The target is an amidohydrolase from Gemmataceae, and the sequence shown may be only one domain of it. The binder is a 90-residue minibinder.

Target: MTATPEPLSAAEAVERCNLVLAHAWMIRTFLKHADDVQEVPEMLEVPRLLFDTIRAVEPARERGDYAEYLRRLRGKLSKIRKVSEMFSREFRNYSVHTNFEMAALSLQGVVKHLEAIFAHPIEYPPAPTDPPPTDTAPTDAASESQDS

Starting binder: SSEERREAARELAEAVAEGDLEKIKEIAKSLDKKFLQALLALFMAIGLIALGIEYTEEEARRILERIREEYPEEISEESIDEAIEYIFNR

Here is the predicted structure of the unmutated complex.
Amino acid sequence: MTATPEPLSAAEAVERCNLVLAHAWMIRTFLKHADDVQEVPEMLEVPRLLFDTIRAVEPARERGDYAEYLRRLRGKLSKIRKVSEMFSREFRNYSVHTNFEMAALSLQGVVKHLEAIFAHPIEYPPAPTDPPPTDTAPTDAASESQDS
Amino acid sequence: SSEERREAARELAEAVAEGDLEKIKEIAKSLDKKFLQALLALFMAIGLIALGIEYTEEEARRILERIREEYPEEISEESIDEAIEYIFNR
Repeated sequence: MTATPEPLSAAEAVERCNLVLAHAWMIRTFLKHADDVQEVPEMLEVPRLLFDTIRAVEPARERGDYAEYLRRLRGKLSKIRKVSEMFSREFRNYSVHTNFEMAALSLQGVVKHLEAIFAHPIEYPPAPTDPPPTDTAPTDAASESQDS
Repeated sequence: SSEERREAARELAEAVAEGDLEKIKEIAKSLDKKFLQALLALFMAIGLIALGIEYTEEEARRILERIREEYPEEISEESIDEAIEYIFNR
């Protein structure tokens, strides 16, 4: 029998990912306000990416769209790993403090745990469809914005 | 006050353990910046140590004491003792 082990439900995978993202939020918040890196744009890419990642998945979690949550988070994982590797190589050029070493190791732990969750098979429910087919293209509310 | 600080630290620890990001953000907003940075440094280390099976109690204590040395007025020795009990005796 070479079938995959029993998969995680999407809800279980989201719950595990969300616990890991609580730690990512703490790392982001610590680094964003740390005096040692406030003038170092490359180091500030770490908290920016973590913050953007958390924001990218939060609405899907709130509406229960766990497949979208996981799809978005998986799409960010390679970049999170790359900034983790960069931070681990370079933070010692800017800080010798133990708390920065802890941030680097904690970020490695975030990557390791997220990769482990996505290495496990995940059972996705059928994609939720919108309500019964009513074309709801807005007629009066054109949202043309300067934000590209 | 040190009693309000201890209560905030316990509430933050509970919110982190539950992954309750909204509660974490709410508690963080109510704290002054220096105390918040001390707590974040401490909780990153506690989380790393609790998740890392390879840390001994002696290694964990050394790490937490080095963090306390960076925030001596914000983190007490009693907080280190409580963190060690949480990690190893829960």

Everything reported here, structures and outcomes alike, is computed; no binding has been measured.

Problem: Lys25 is on the binder's helix 2. What happens with serine in place of Lys25, a much shorter side chain with no charge?

Solution: The mutant is less likely to bind, by the model, so the starting design remains the running best. Lys25 lies against the target's Trp25 and forms a salt bridge with the target's Glu58. Ser25 keeps only a hydrogen bond to Trp25. Losing a positive charge beside an acidic residue is a likely reason. Away from the edit, the binder's Gln37 also loses its hydrogen bond to the backbone of the target's Phe30.

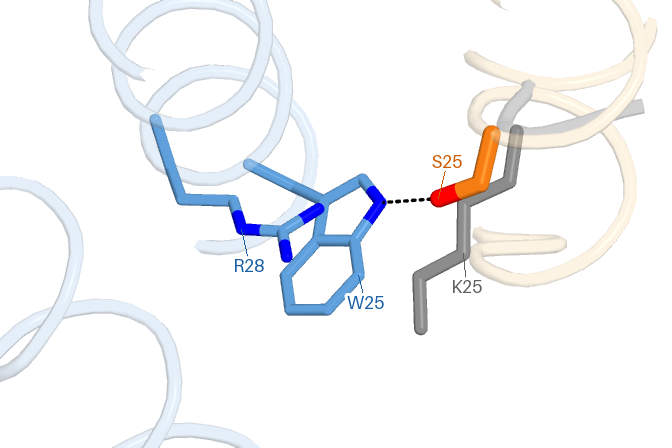
Serine in place of the binder's Lys25, with the old side chain in gray, the new one in orange and the target's Trp25 and Arg28 in blue. These views use one predicted model apiece and draw its polar contacts as dashes; a bond that most other predictions lack is treated as absent in the text.

Problem: Leu21 is also on helix 2. Can this position use more bulk, with tryptophan in place of Leu21?

Solution: This edit is predicted to destabilize the complex, and it is not kept. Yet the contacts grow. Leu21 touches the target's Ala22 and Trp25, while Trp21 touches those two plus Leu21, Ile54 and Glu58 of the target, and adds a hydrogen bond to the target's Asn18. The binder's Lys25 does lose its contact with the target's Trp25. The larger ring system may simply be too big for this spot, though the contact list alone does not show that.

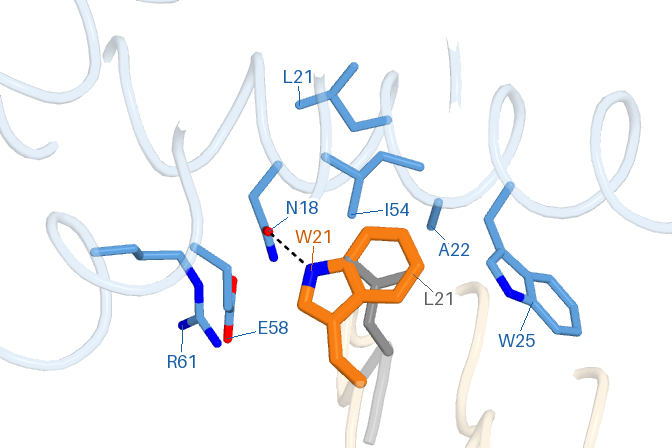
Tryptophan in place of the binder's Leu21, beside the target's Asn18, Leu21, Ala22, Trp25, Ile54, Glu58 and Arg61.

Problem: Two edits arrive together: alanine in place of Leu48 on helix 3, and asparagine in place of Glu70 on helix 4. How does the interface take a smaller side chain at one position and a neutral one at the other?

Solution: The pair is predicted to be strongly beneficial, and both edits carry forward in a new running best. Ala48 keeps Leu48's contact with the target's Leu105 and adds one with Ser106. Glu70 sits against the target's His97 and bonds to the backbone of Thr98; Asn70 stays against His97 and hydrogen-bonds to both His97 and Asn99. Nearby, the binder's Leu51 gains contacts with the target's Gly109 and Val110. A smaller residue at 48 may let the helices settle closer, but the two edits are not separated, so neither earns the credit alone.

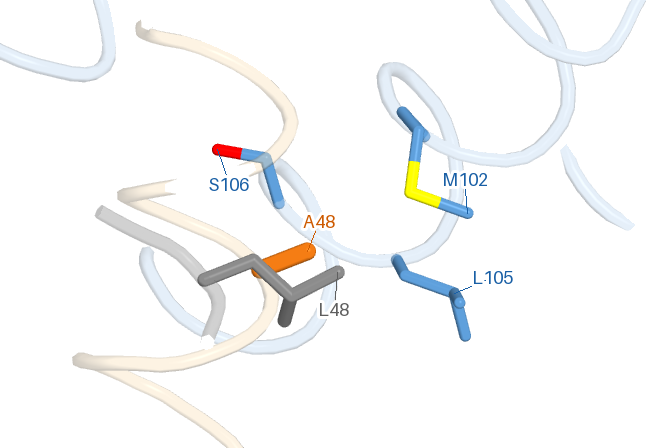
Alanine in place of the binder's Leu48, near the target's Met102, Leu105 and Ser106.

Problem: Gly47 is the neighbor of Ala48 on helix 3. Does alanine in place of Gly47, which adds a single methyl group, matter?

Solution: The edit is predicted to be neutral, and the running best stays as it was. Glycine and alanine alike only graze the target's His23 and Ser106. There are small shifts elsewhere: the binder's Ile67 gains the target's Asn99, while Leu51 loses His23 and Val110. So small a change in size at the edge of the contact plausibly counts for little.

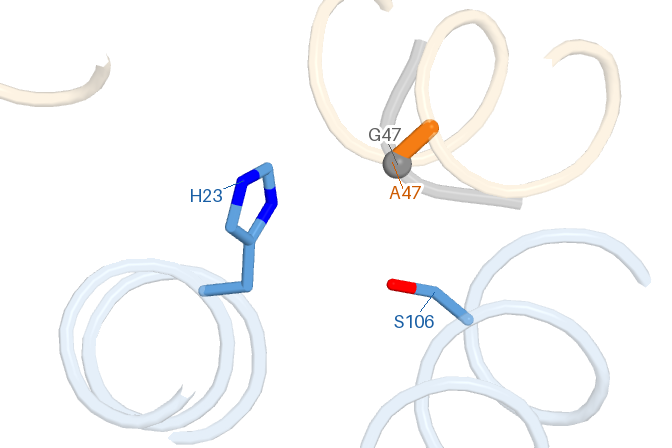
Alanine in place of the binder's Gly47, near the target's His23 and Ser106.

Problem: What if two positions become leucine at once, with leucine in place of Gln37 on helix 3 and leucine in place of Ile67 on helix 4?

Solution: By the model, this mutant is less likely to bind, and neither edit is kept. At 37, the hydrogen bond to the backbone of the target's Phe30 goes, but Leu37 still touches Phe30 and adds His33. At 67, isoleucine rests on the target's Thr98 and Met102, whereas leucine only brushes Asn99. The lost contacts at 67 may be the costlier part, but the pair leaves that open.

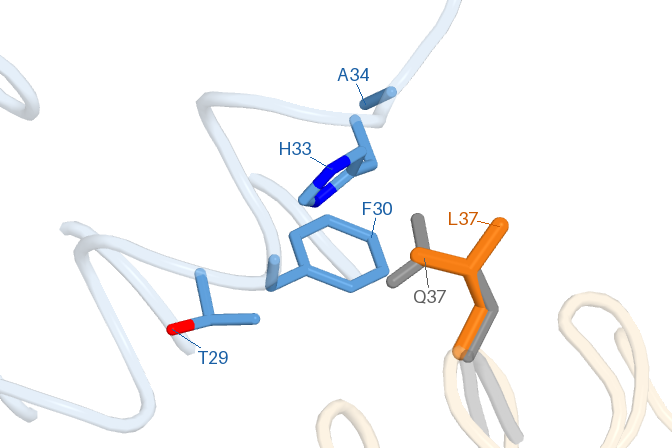
Leucine in place of the binder's Gln37, near the target's Thr29, Phe30, His33 and Ala34.

Problem: How does a longer, flexible nonpolar chain do at the same place, with methionine in place of Gln37 alongside alanine in place of Gly47?

Solution: No real change is predicted, and the running best stands. Met37 gives up the hydrogen bond to Phe30's backbone but touches the target's Phe30, His33 and Ala34. Ala47 again only grazes His23 and Ser106. Meanwhile the binder's Ala41 loses Phe30, and Leu51 loses His23 and Val110. Gains and losses may offset each other here.

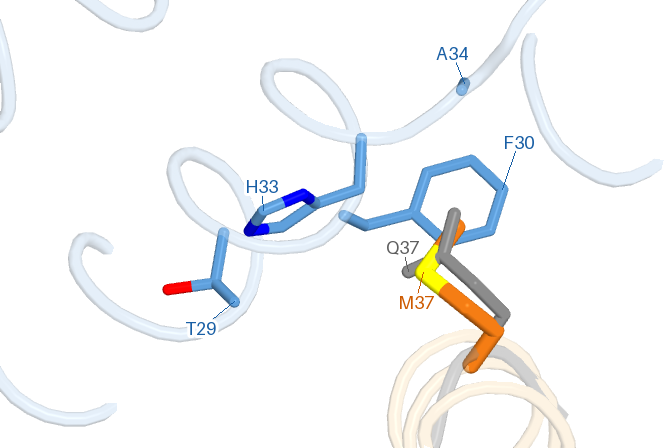
Methionine in place of the binder's Gln37, near the target's Thr29, Phe30, His33 and Ala34.

Problem: Asn70 on helix 4 is polar. What follows from valine in place of Asn70?

Solution: The edit is predicted to be deleterious, so Asn70 stays. Asn70 hydrogen-bonds to the target's His97 and Asn99 and rests on His97; Val70 merely grazes Asn99. A nonpolar side chain cannot replace those hydrogen bonds, which probably explains much of the drop. The binder's Arg66 also loses a salt bridge with the target's Glu101.

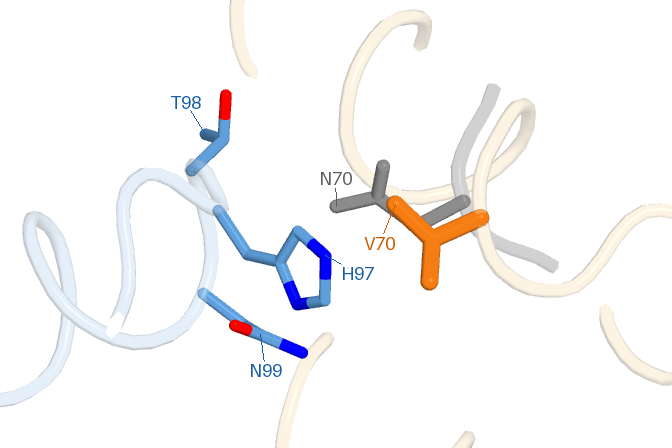
Valine in place of the binder's Asn70, near the target's His97, Thr98 and Asn99.

Problem: Back at position 21 on helix 2, how does the interface respond to threonine in place of Leu21, a smaller and more polar residue?

Solution: It is predicted to destabilize the complex badly, and the edit is dropped. In the running best, Leu21 touches the target's Ala22, Trp25 and Ile54. Thr21 holds no steady contact with the target at all. The likely reason is lost nonpolar contact, since threonine is both shorter and more polar than leucine.

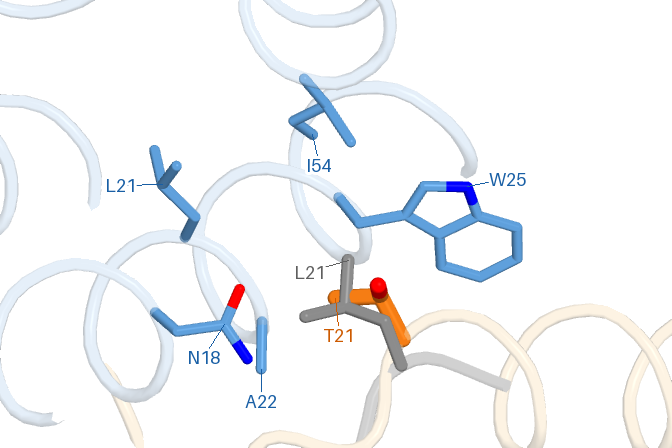
Threonine in place of the binder's Leu21, near the target's Asn18, Leu21, Ala22, Trp25 and Ile54.

Problem: Glu18 is near the end of helix 1. Does its charge matter, judged by serine in place of Glu18?

Solution: The model sees this mutant as about equally likely to bind, and the running best is unchanged. Both side chains only skim the target's Leu19, and no other contact changes. A residue with so little to hold probably has little to lose.

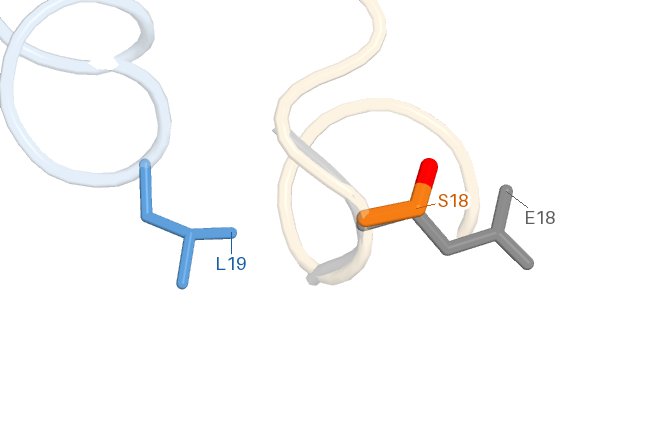
Serine in place of the binder's Glu18, near the target's Leu19.

Problem: Can helix 3 take more polarity, with glutamine in place of Ala41 and glutamate in place of Leu51?

Solution: Together these edits are predicted to be deleterious, and neither carries forward. Gln41 keeps Ala41's contact with the target's Phe30 and adds a hydrogen bond to Asn99. At 51, leucine touches the target's His23, Gly109, Val110 and His113, and its backbone hydrogen-bonds to His113; Glu51 keeps only His113, now with a hydrogen bond from its side chain. A charged group suits a largely nonpolar contact poorly, which may explain the loss, though the edits are not tested apart.

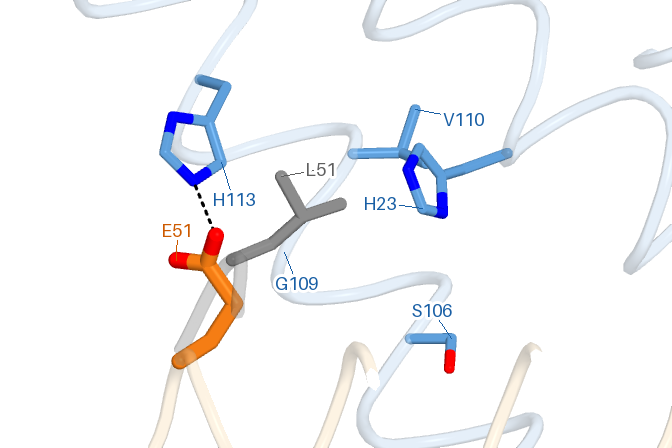
Glutamate in place of the binder's Leu51, near the target's His23, Ser106, Gly109, Val110 and His113.

Problem: Would an aromatic ring smaller than tryptophan's suit position 21? This mutant has phenylalanine in place of Leu21, together with leucine in place of Ile67.

Solution: It is much less likely to bind, by the model, and the running best holds. Phe21 keeps Leu21's contacts with Ala22, Trp25 and Ile54 and adds the target's Asn18 and Leu21. Leu67 again loses Thr98 and Met102, and the binder's Lys25 loses its salt bridge with Glu58. The ring's size may disturb its surroundings, but the share due to each edit is unknown.

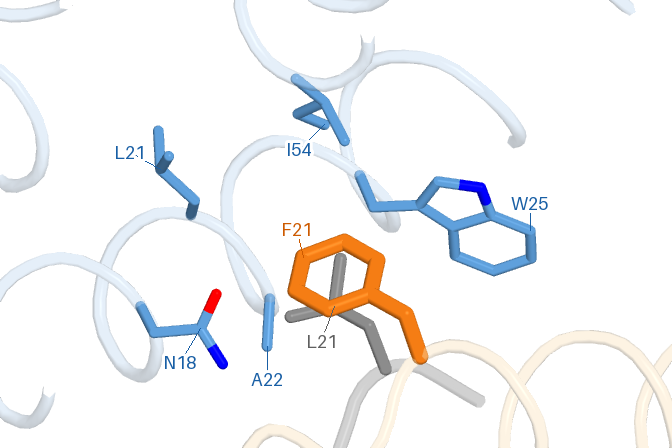
Phenylalanine in place of the binder's Leu21, near the target's Asn18, Leu21, Ala22, Trp25 and Ile54.

Problem: What does methionine in place of Gln37 do on its own?

Solution: This edit is predicted to be beneficial, and Met37 joins the running best. The hydrogen bond to Phe30's backbone is gone, but Met37 touches both Phe30 and His33 of the target. A flexible, nonpolar chain seems a good match for the aromatic Phe30. The gain comes despite lost contacts at the binder's Val16, Leu21 and Ala41.

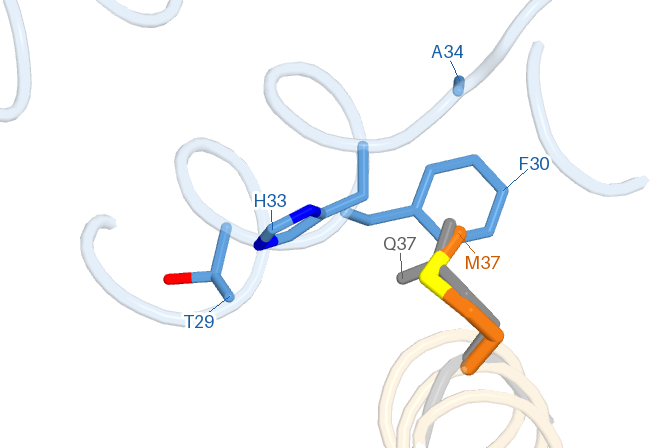
Methionine alone in place of the binder's Gln37, near the target's Thr29, Phe30, His33 and Ala34.

Problem: Is the positive charge at position 33 of helix 3 useful, or does threonine in place of Lys33 do as well?

Solution: Threonine is predicted to be neutral here, and Lys33 stays. Lysine only skims the target's His33, and threonine does not reach the target steadily. Such a weak contact is probably easy to give up.

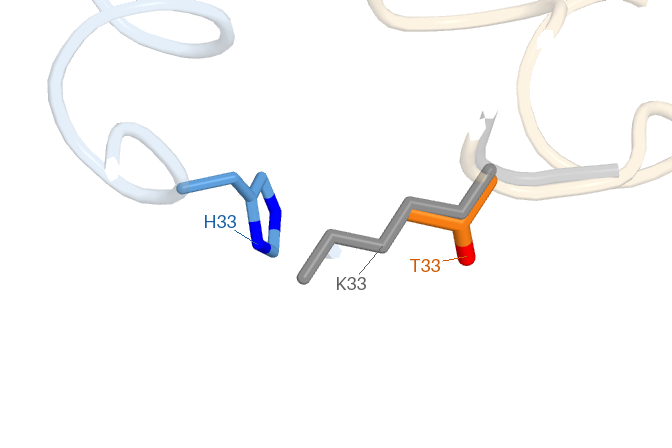
Threonine in place of the binder's Lys33, near the target's His33.

Problem: Tyr71 sits in a loop just after helix 4. What does asparagine in place of Tyr71 change?

Solution: Very little, by the model: the mutant is about as likely to bind, and the running best is kept. Tyr71 hydrogen-bonds to the target's Asn99, and Asn71 makes no steady contact. That single bond at the rim may add little.

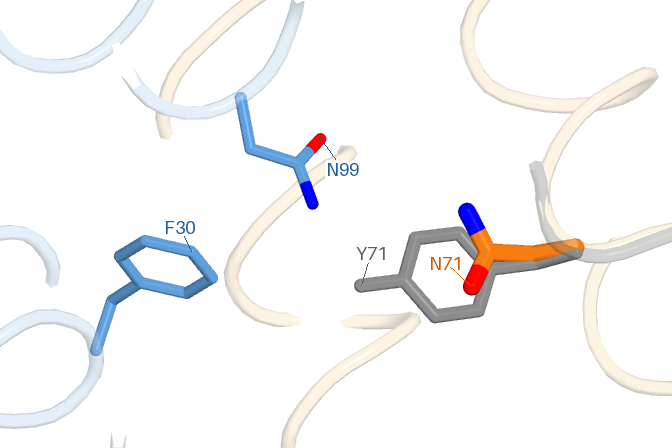
Asparagine in place of the binder's Tyr71, near the target's Phe30 and Asn99.

Problem: Met44 is in the middle of helix 3. How much does its long side chain contribute, compared with alanine in place of Met44?

Solution: The edit is predicted to be neutral, and Met44 remains. Met44 touches the target's Ile27, Phe30, Asn99, Met102 and Ala103; Ala44 keeps only the last two. The lost contacts would suggest a penalty, so they do not explain the result. Small gains elsewhere, such as a hydrogen bond from the binder's Asn70 to Asn99, may compensate.

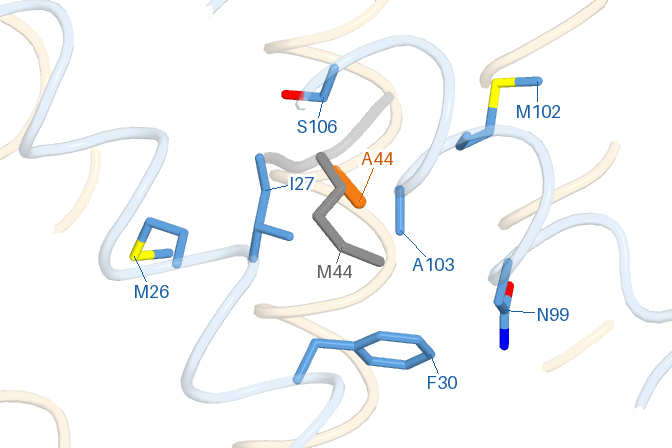
Alanine in place of the binder's Met44, near the target's Met26, Ile27, Phe30, Asn99, Met102, Ala103 and Ser106.

Problem: Can a residue away from the interface matter? Here methionine takes the place of Ser79 on helix 5.

Solution: The mutant is more likely to bind, by the model, and becomes the running best. Neither Ser79 nor Met79 contacts the target, so direct contact cannot explain the gain. Elsewhere the binder's Val16 regains His23, Ile67 regains Met102, and Asn70 hydrogen-bonds to Asn99. Whether the edit causes those shifts is unclear.

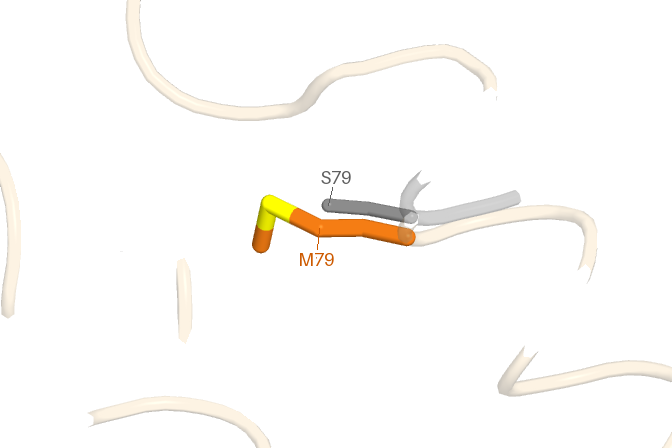
Methionine in place of the binder's Ser79, with no target residue close enough to be drawn.

The overall best design carries four edits: Met37, Ala48, Asn70 and Met79. It is predicted to bind far better than the starting design.

Final binder: SSEERREAARELAEAVAEGDLEKIKEIAKSLDKKFLMALLALFMAIGAIALGIEYTEEEARRILERIRENYPEEISEEMIDEAIEYIFNR

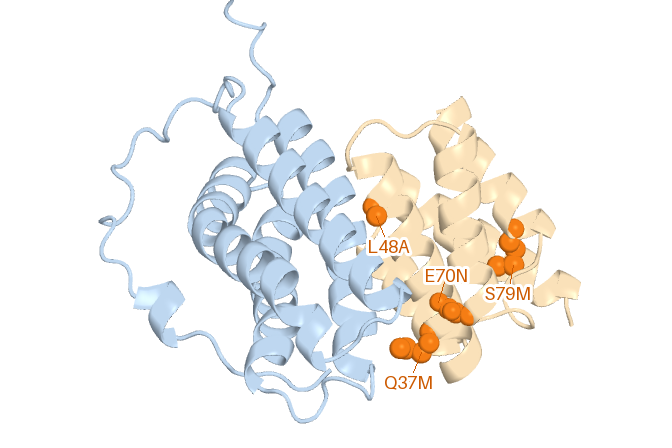
The whole final complex, with the target in pale blue, the binder in pale orange and the side chains that differ from the start as orange spheres.

What does this target want from a binder? The predictions favor a largely nonpolar face with a few well-placed polar groups. On helix 2, position 21 favors leucine: threonine and tryptophan each fare worse alone, and phenylalanine fares much worse in a pair. Lysine at 25 is favored over serine, beside the target's Trp25 and Glu58.

On helix 3, methionine at 37 is favored over glutamine, facing Phe30 and His33. Alanine at 48 looks good, but only as part of a pair with Asn70. Leucine at 51 seems preferable to glutamate, with doubt because Ala41 changes at the same time. Met44 makes many contacts, yet alanine does about as well there.

On helix 4, asparagine at 70 is favored over valine, near His97 and Asn99. Isoleucine at 67 is the cautious choice, since leucine appears only in pairs that do worse. Ile24, Ala28, Leu40, Phe43, Ala45 and Ile63 also line the modelled interface, but they are never varied, so their importance is untested.

The things to avoid are oversized or polar side chains at 21, loss of the positive charge at 25, and a nonpolar side chain at 70. Positions 18, 33, 47 and 71 tolerate the edits tried, which makes them poor places to look for large gains. Position 79 is a reminder that a predicted improvement can come from outside the interface, without the contacts saying why.